The target is a transcriptional coactivator p15 (PC4) C-terminal domain-containing protein from a marine sediment metagenome.

Target sequence: MEKEKTIDSFDVSDQFRLKLHTGQFRNEERIDLRLYVIKPEGELDIPTKKGINIHSEHLDRLIQMTEKLKNI

Starting nanobody, numbered sequentially along the chain: EVQLVESGGGLVQAGGSLRLFCAASGFTISGSFLAWLRQAPGKRREWVALILDEEDIYYADSVKDRFTISRDNAKNTVSLQMNSLKPEDTAIYFCARNSGPTPSLWGQGTQVTVSS

Every structure and effect on binding described here comes from a model's predictions, and none has been measured.

Round 1 makes N98D and G100P in the binder's CDR3, and the predicted effect is positive. Asn98 hydrogen-bonds to the target's Gln15, whereas Asp98 bonds to that residue's backbone and to Ser13, still lying against Phe16. Gly100 only grazes the target's Val12, but Pro100 rests on Val12, Ser13 and Phe16. The binder's Ser104 also gains a hydrogen bond to the target's Asp14, while binder Phe33 loses target Leu35. Proline adds nonpolar surface and may stiffen the loop, though either mutation could supply the gain. Both enter the working design.

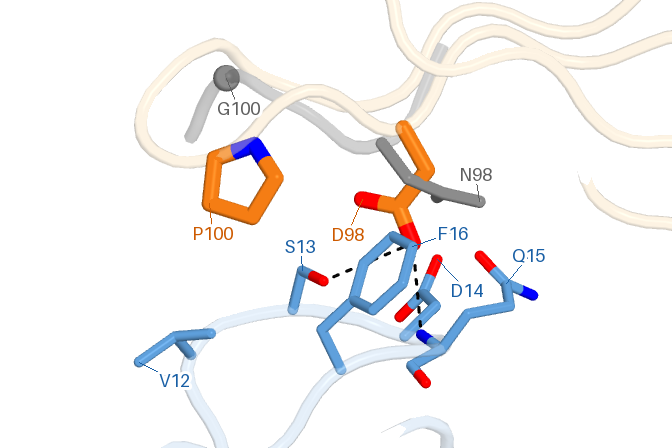
N98D and G100P beside target Val12, Ser13, Asp14, Gln15 and Phe16, with old side chains gray, new ones orange and target residues blue. Here and below, any dashes link polar atoms that lie close in one sampled model; the text goes by what most predictions agree on, which may be fewer bonds.

Round 2 pairs L50Q with D53W in CDR2, which is predicted to be severely damaging. In the working design, Leu50 sits against the target's Gln15, Phe16 and Val37, and Asp53 forms a salt bridge with its Lys50. The model cannot place the variant reliably, so its contacts are unknown. A polar amide may suit the largely nonpolar patch poorly, and tryptophan cannot make the salt bridge. Neither mutation is kept.

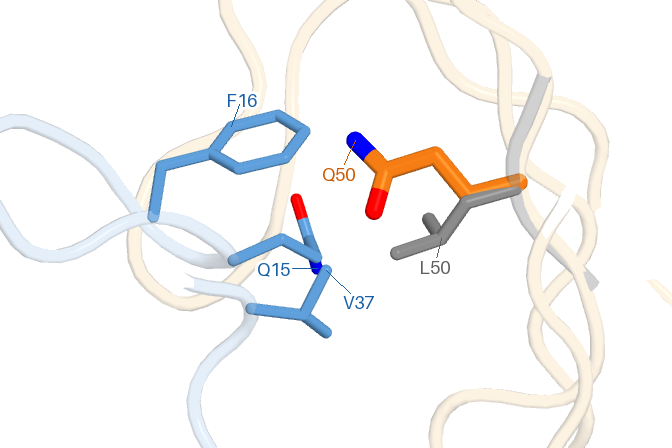
L50Q laid onto the earlier design's pose, with target Gln15, Phe16 and Val37.

With F33S in CDR1 and E55Q in CDR2, round 3 gives a nanobody far less likely to bind, by the model. Phe33 lies against the target's Phe16 and Lys50, and Glu55 uses its backbone to hydrogen-bond to target Lys49. No dependable arrangement emerges for the variant. Glutamine retains that backbone, so losing the aromatic ring is the likelier cause, although untested alone. The pair is dropped.

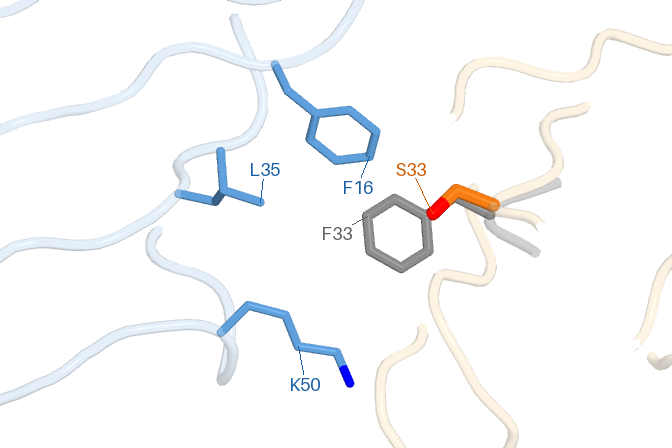
F33S with target Phe16, Leu35 and Lys50.

Round 4 tries L50T and D98W, and the predicted effect is strongly negative. Threonine offers less nonpolar surface than Leu50 to the target's Phe16 and Val37. Tryptophan puts a bulky ring where Asp98 hydrogen-bonds to target Ser13 and the Gln15 backbone. Either could explain why the model finds no convincing complex, and the working design stands.

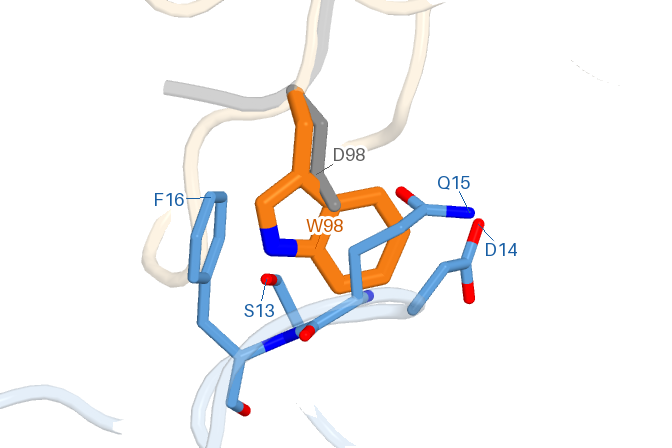
D98W laid onto the earlier design's pose, with target Ser13, Asp14, Gln15 and Phe16.

P101F in CDR3, the sole mutation of round 5, is predicted to be tolerated, with no real change. Neither proline nor phenylalanine holds a consistent contact here. Nearby, the binder's Asp98 gains a backbone hydrogen bond from the target's Asp14 but approaches its like charge and leaves Phe16, while binder Pro100 loses target Ser13 and Phe16. These shifts may cancel out. Pro101 stays.

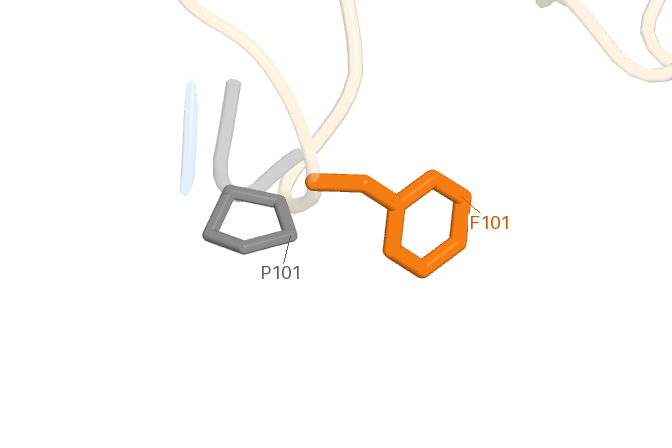
P101F, with no target residue near enough to be drawn.

Round 6 makes S104N, also in CDR3, and the predicted effect is neutral. Asparagine hydrogen-bonds to the target's Asp14 just as serine does, and the binder's Phe33 regains target Leu35. Either small polar side chain seems able to serve this carboxylate, and the working design retains Ser104.

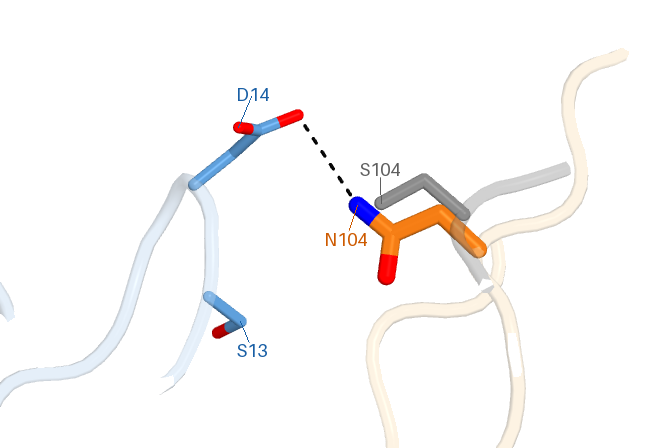
S104N with target Ser13 and Asp14.

Round 7 combines F33D, L50H and D56E, a set predicted to be highly damaging. Phe33 and Leu50 both cover the target's Phe16, and their replacements are charged or polar. Asp56 in CDR2 bridges to target Lys50 and bonds to the Lys49 backbone; glutamate preserves its charge but lengthens its reach. The variant's position is too uncertain to read contacts from. Losing the nonpolar cover is a plausible cause, and all three are discarded.

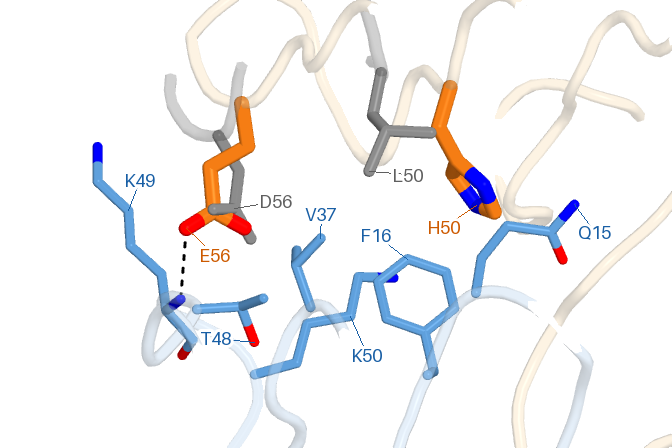
D56E and L50H with target Gln15, Phe16, Val37, Thr48, Lys49 and Lys50.

Round 8 changes CDR2 through L52V, D56E and Y58D, leaving the binder much less likely to bind, by the model. Leu52 rests on the target's Phe16, Thr48 and Lys50, and Tyr58 on its Val37, Ile46 and Thr48. Valine is shorter than leucine, aspartate trades a broad ring for a charge, and Glu56 may shift the fit at the target's lysines. With no trustworthy complex, their shares cannot be separated. None carries forward.

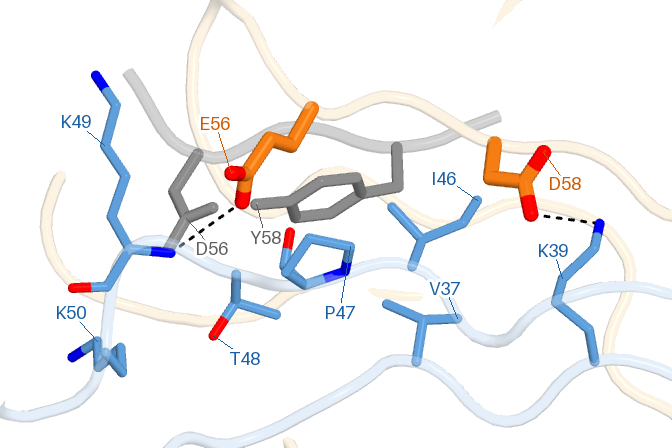
Y58D and D56E with target Val37, Lys39, Ile46, Pro47, Thr48, Lys49 and Lys50.

For F33H, Y58T and D98G in round 9, the predicted effect is sharply negative. Histidine brings a more polar ring to the target's Phe16, threonine is probably too small to span its Val37 and Ile46, and glycine removes the side chain that bonds to its Ser13. All three CDRs are disturbed, and the model settles on no clear binding mode. The set is rejected.

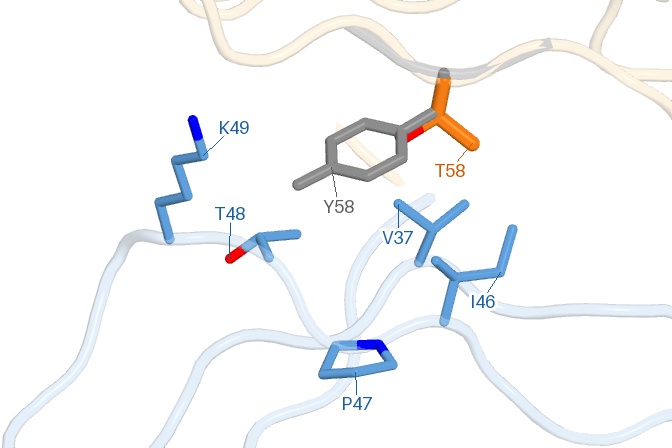
Y58T laid onto the earlier design's pose, with target Val37, Ile46, Pro47, Thr48 and Lys49.

Round 10 introduces L50I, E54D and P101F, which together are predicted to be advantageous. Ile50 keeps the target's Gln15 but gives up Leu50's contacts with Phe16 and Val37. In CDR2, Glu54 has no lasting partner, whereas Asp54 forms a salt bridge with target Lys50. The binder's Asp56 switches its bridge from Lys50 to Lys49, and both it and Glu55 lose their hydrogen bonds to Lys49. Phe101 still finds no partner, but framework Trp47 reaches target Lys39, and binder Asp98 bonds to the target's Asp14 backbone. Better pairing of acids with lysines may explain the gain, though no mutation is isolated. All three join the working design.

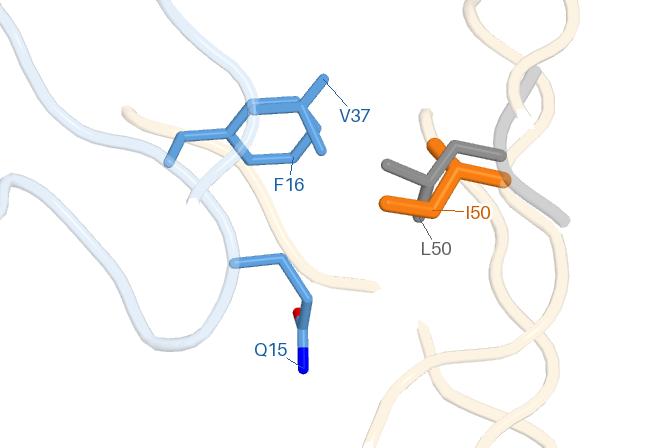
L50I with target Gln15, Phe16 and Val37.

Round 11 tests Y58T with D98S, and the predicted effect is heavily negative. Threonine again removes the ring lying across the target's Val37, Ile46 and Thr48. Serine relieves the like-charge approach of Asp98 to target Asp14, but may be unable to reproduce its hydrogen bonds along Ser13, Asp14 and Gln15. The variant cannot be docked with any certainty and is set aside.

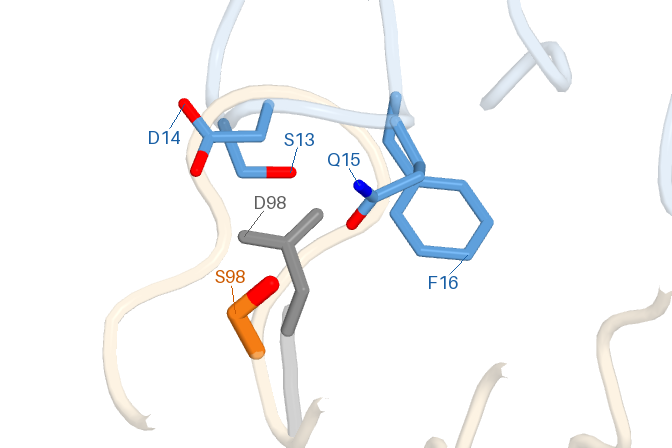
D98S laid onto the earlier design's pose, with target Ser13, Asp14, Gln15 and Phe16.

Y58L alone, in round 12, is predicted to be very damaging. Where tyrosine lies firmly on the target's Val37, Ile46 and Thr48, leucine only brushes these and Pro47. The binder's Trp47 and Ile50 lose target Gln15, and Asp54 loses its salt bridge, although Ile50 reaches target Val37 and the hydrogen bonds to Lys49 return. This single mutation suggests that hydrophobicity is not enough here and that tyrosine's shape helps seat the surrounding interface. Tyr58 remains.

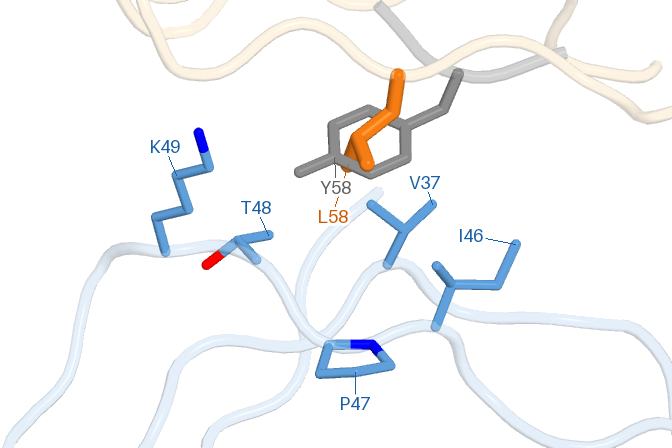
Y58L with target Val37, Ile46, Pro47, Thr48 and Lys49.

Round 13 makes S99Q in CDR3, and the nanobody is more likely to bind, by the model. Ser99 skims the target's Ser13 and Phe16, and Gln99 is just as lightly engaged with Val12 and Ser13. The difference appears at the binder's Phe101, which now lies against target Phe10 and Val12 and makes a backbone-to-backbone hydrogen bond with Val12. Glutamine probably acts indirectly, favoring a loop shape that puts the idle ring to use. It enters the working design.

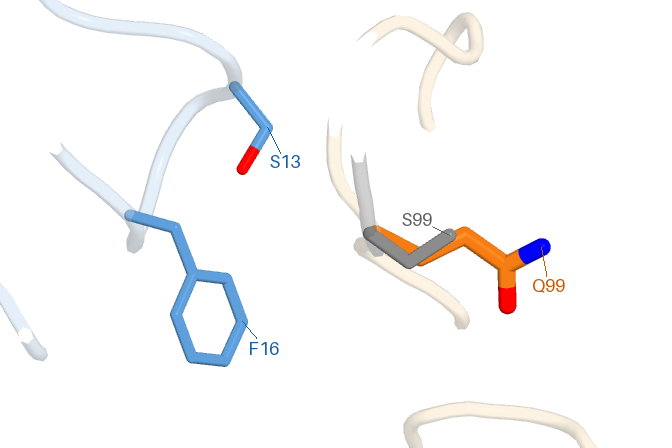
S99Q with target Ser13 and Phe16.

In round 14, D53F and P100N have a strongly negative predicted effect. Phenylalanine cannot replace Asp53's salt bridge to the target's Lys50. Pro100 now nestles against target Val12 and Leu35, a nonpolar setting that may not suit the polar, more flexible asparagine. The model offers no credible complex to tell these losses apart, and both are left behind.

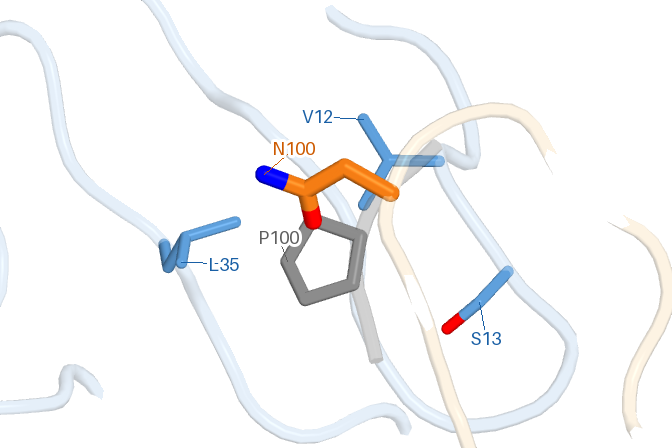
P100N with target Val12, Ser13 and Leu35.

Round 15 brings P100R and T102V into CDR3, and the pair is predicted to be seriously damaging. Pro100's contacts with the target's Val12 and Leu35 vanish with arginine, and Val102 lacks even Thr102's faint touch on Val12. Binder Trp47 loses target Lys39 and Ile46, and binder Asp98 loses its bond to the Asp14 backbone. New contacts from Ile50 and Asp98 to target Phe16, and from Ile50 to Val37, apparently cannot compensate for this part of CDR3 letting go. The working design is unchanged.

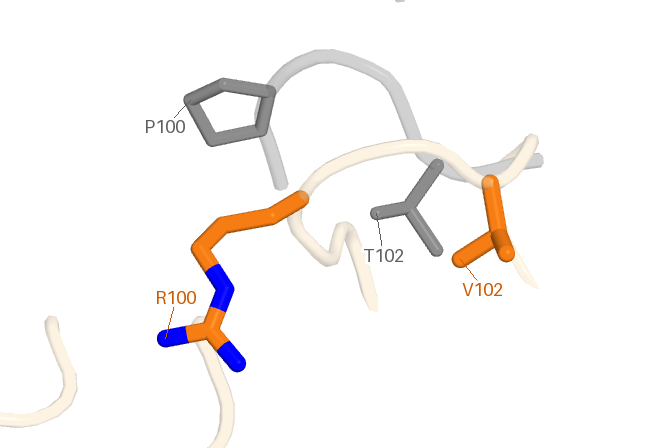
P100R and T102V with the old binder laid onto the new pose, and no target residue near enough to be drawn.

D53L, Y58S and F101Y make the round 16 variant far less likely to bind, by the model. Leucine removes a charge partner for the target's Lys50, serine strips the ring from its Val37 and Ile46, and Tyr101 adds a hydroxyl near its Phe10 and Val12. No reliable placement results. Given round 12, Y58S might suffice to explain this, so little is learned about the other two. None is adopted.

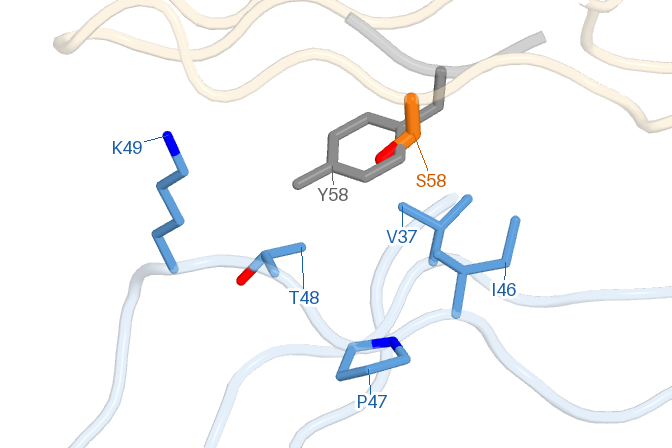
Y58S with target Val37, Ile46, Pro47, Thr48 and Lys49.

Round 17 applies Y58H, D98L and F101V, with a predicted effect that is deeply negative. His58 is smaller and more polar than tyrosine, Leu98 has no side-chain group to hydrogen-bond with the target's Ser13 to Gln15 loop, and Val101 offers less surface to target Phe10 and Val12. Any of these could leave the complex as ill-defined as it is, and the mutations are dropped.

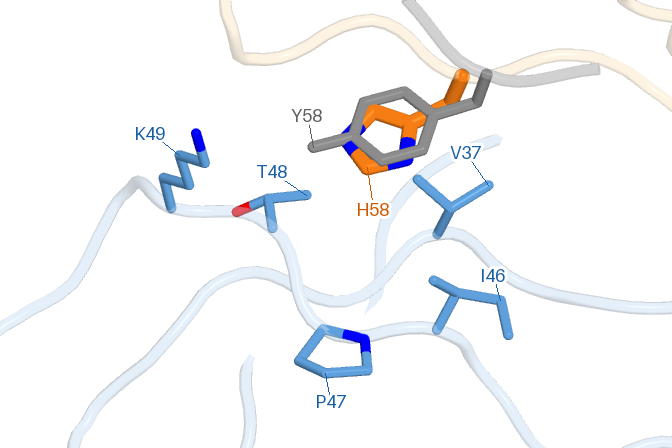
Y58H with target Val37, Ile46, Pro47, Thr48 and Lys49.

Round 18 joins I50L to P100W and is predicted to be severely damaging. Ile50 contacts the target's Gln15 and Pro100 its Val12 and Leu35, but the variant has no believable fit. Leucine occupied position 50 in earlier working designs, so suspicion falls mainly on tryptophan, which may be too large for proline's niche or may reshape the loop. Ile50 and Pro100 stay.

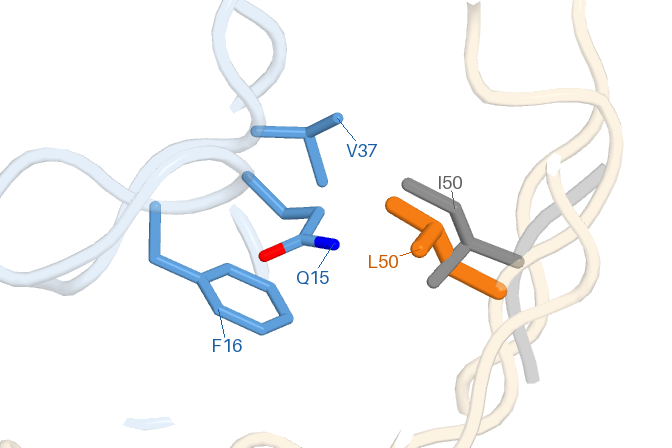
I50L with target Gln15, Phe16 and Val37.

Round 19 alters CDR2 with L52P, D56T and Y58W, and the predicted effect is strongly negative. Proline may distort the backbone where Leu52 meets the target's Phe16, Thr48 and Lys50. Threonine forfeits Asp56's salt bridge to target Lys49, and tryptophan, though aromatic, may not fit tyrosine's place on Val37 and Ile46. The model cannot position the variant, so the cause stays open and the set is discarded.

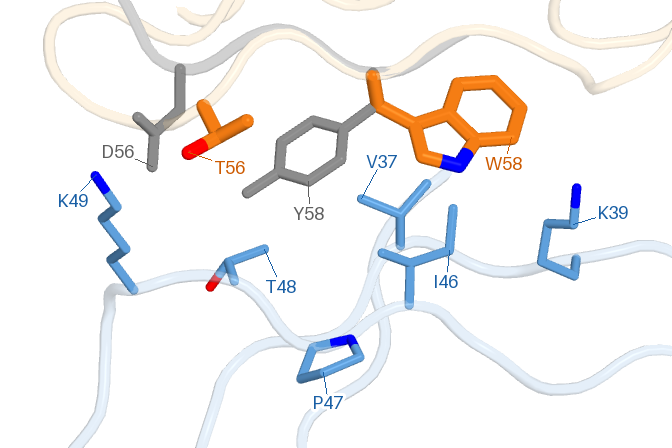
Y58W and D56T laid onto the earlier design's pose, with target Val37, Lys39, Ile46, Pro47, Thr48 and Lys49.

The best design overall is the one from round 13, carrying L50I, E54D, N98D, S99Q, G100P and P101F. It is far more likely to bind than the starting nanobody, by the model, though its predicted interface is only moderately confident.

Final sequence: EVQLVESGGGLVQAGGSLRLFCAASGFTISGSFLAWLRQAPGKRREWVAIILDDEDIYYADSVKDRFTISRDNAKNTVSLQMNSLKPEDTAIYFCARDQPFTPSLWGQGTQVTVSS

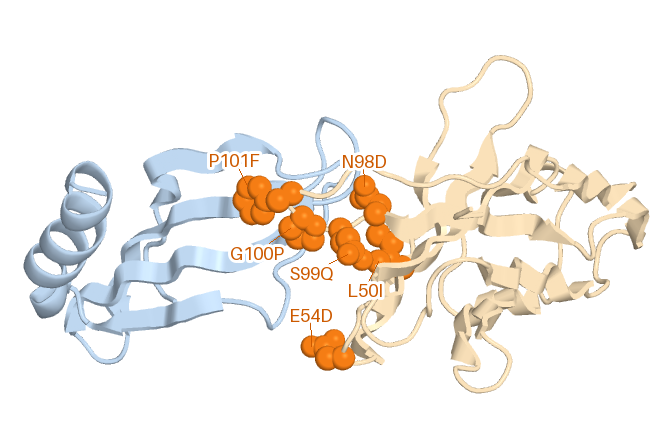
The whole final complex, with the target pale blue, the binder pale orange and side chains that differ from the start as orange spheres.

The predictions favor a binder that covers the target's nonpolar strand residues with well-fitted side chains. The clearest case is Tyr58, lying across target Val37 and the neighboring loop's Ile46 and Thr48, with framework Trp47 alongside. An aromatic Phe33 and an aliphatic Leu52 cover target Phe16, and position 50 accommodates isoleucine or leucine. Around that core, the predictions favor aspartates at 53, 54 and 56, facing the target's Lys49 and Lys50.

In CDR3, they favor Asp98 for hydrogen bonds to the target's Ser13 to Gln15 loop, compact Pro100 against its Val12 and Leu35, and Phe101 against its Phe10, a contact that appears once Gln99 is present. Serine or asparagine at 104 serves target Asp14.

They weigh most clearly against giving up Tyr58. Polar residues at 33 or 50, hydrophobic ones at 53, and replacements for Asp98 or Pro100 also look best avoided, although these were only tried alongside other mutations.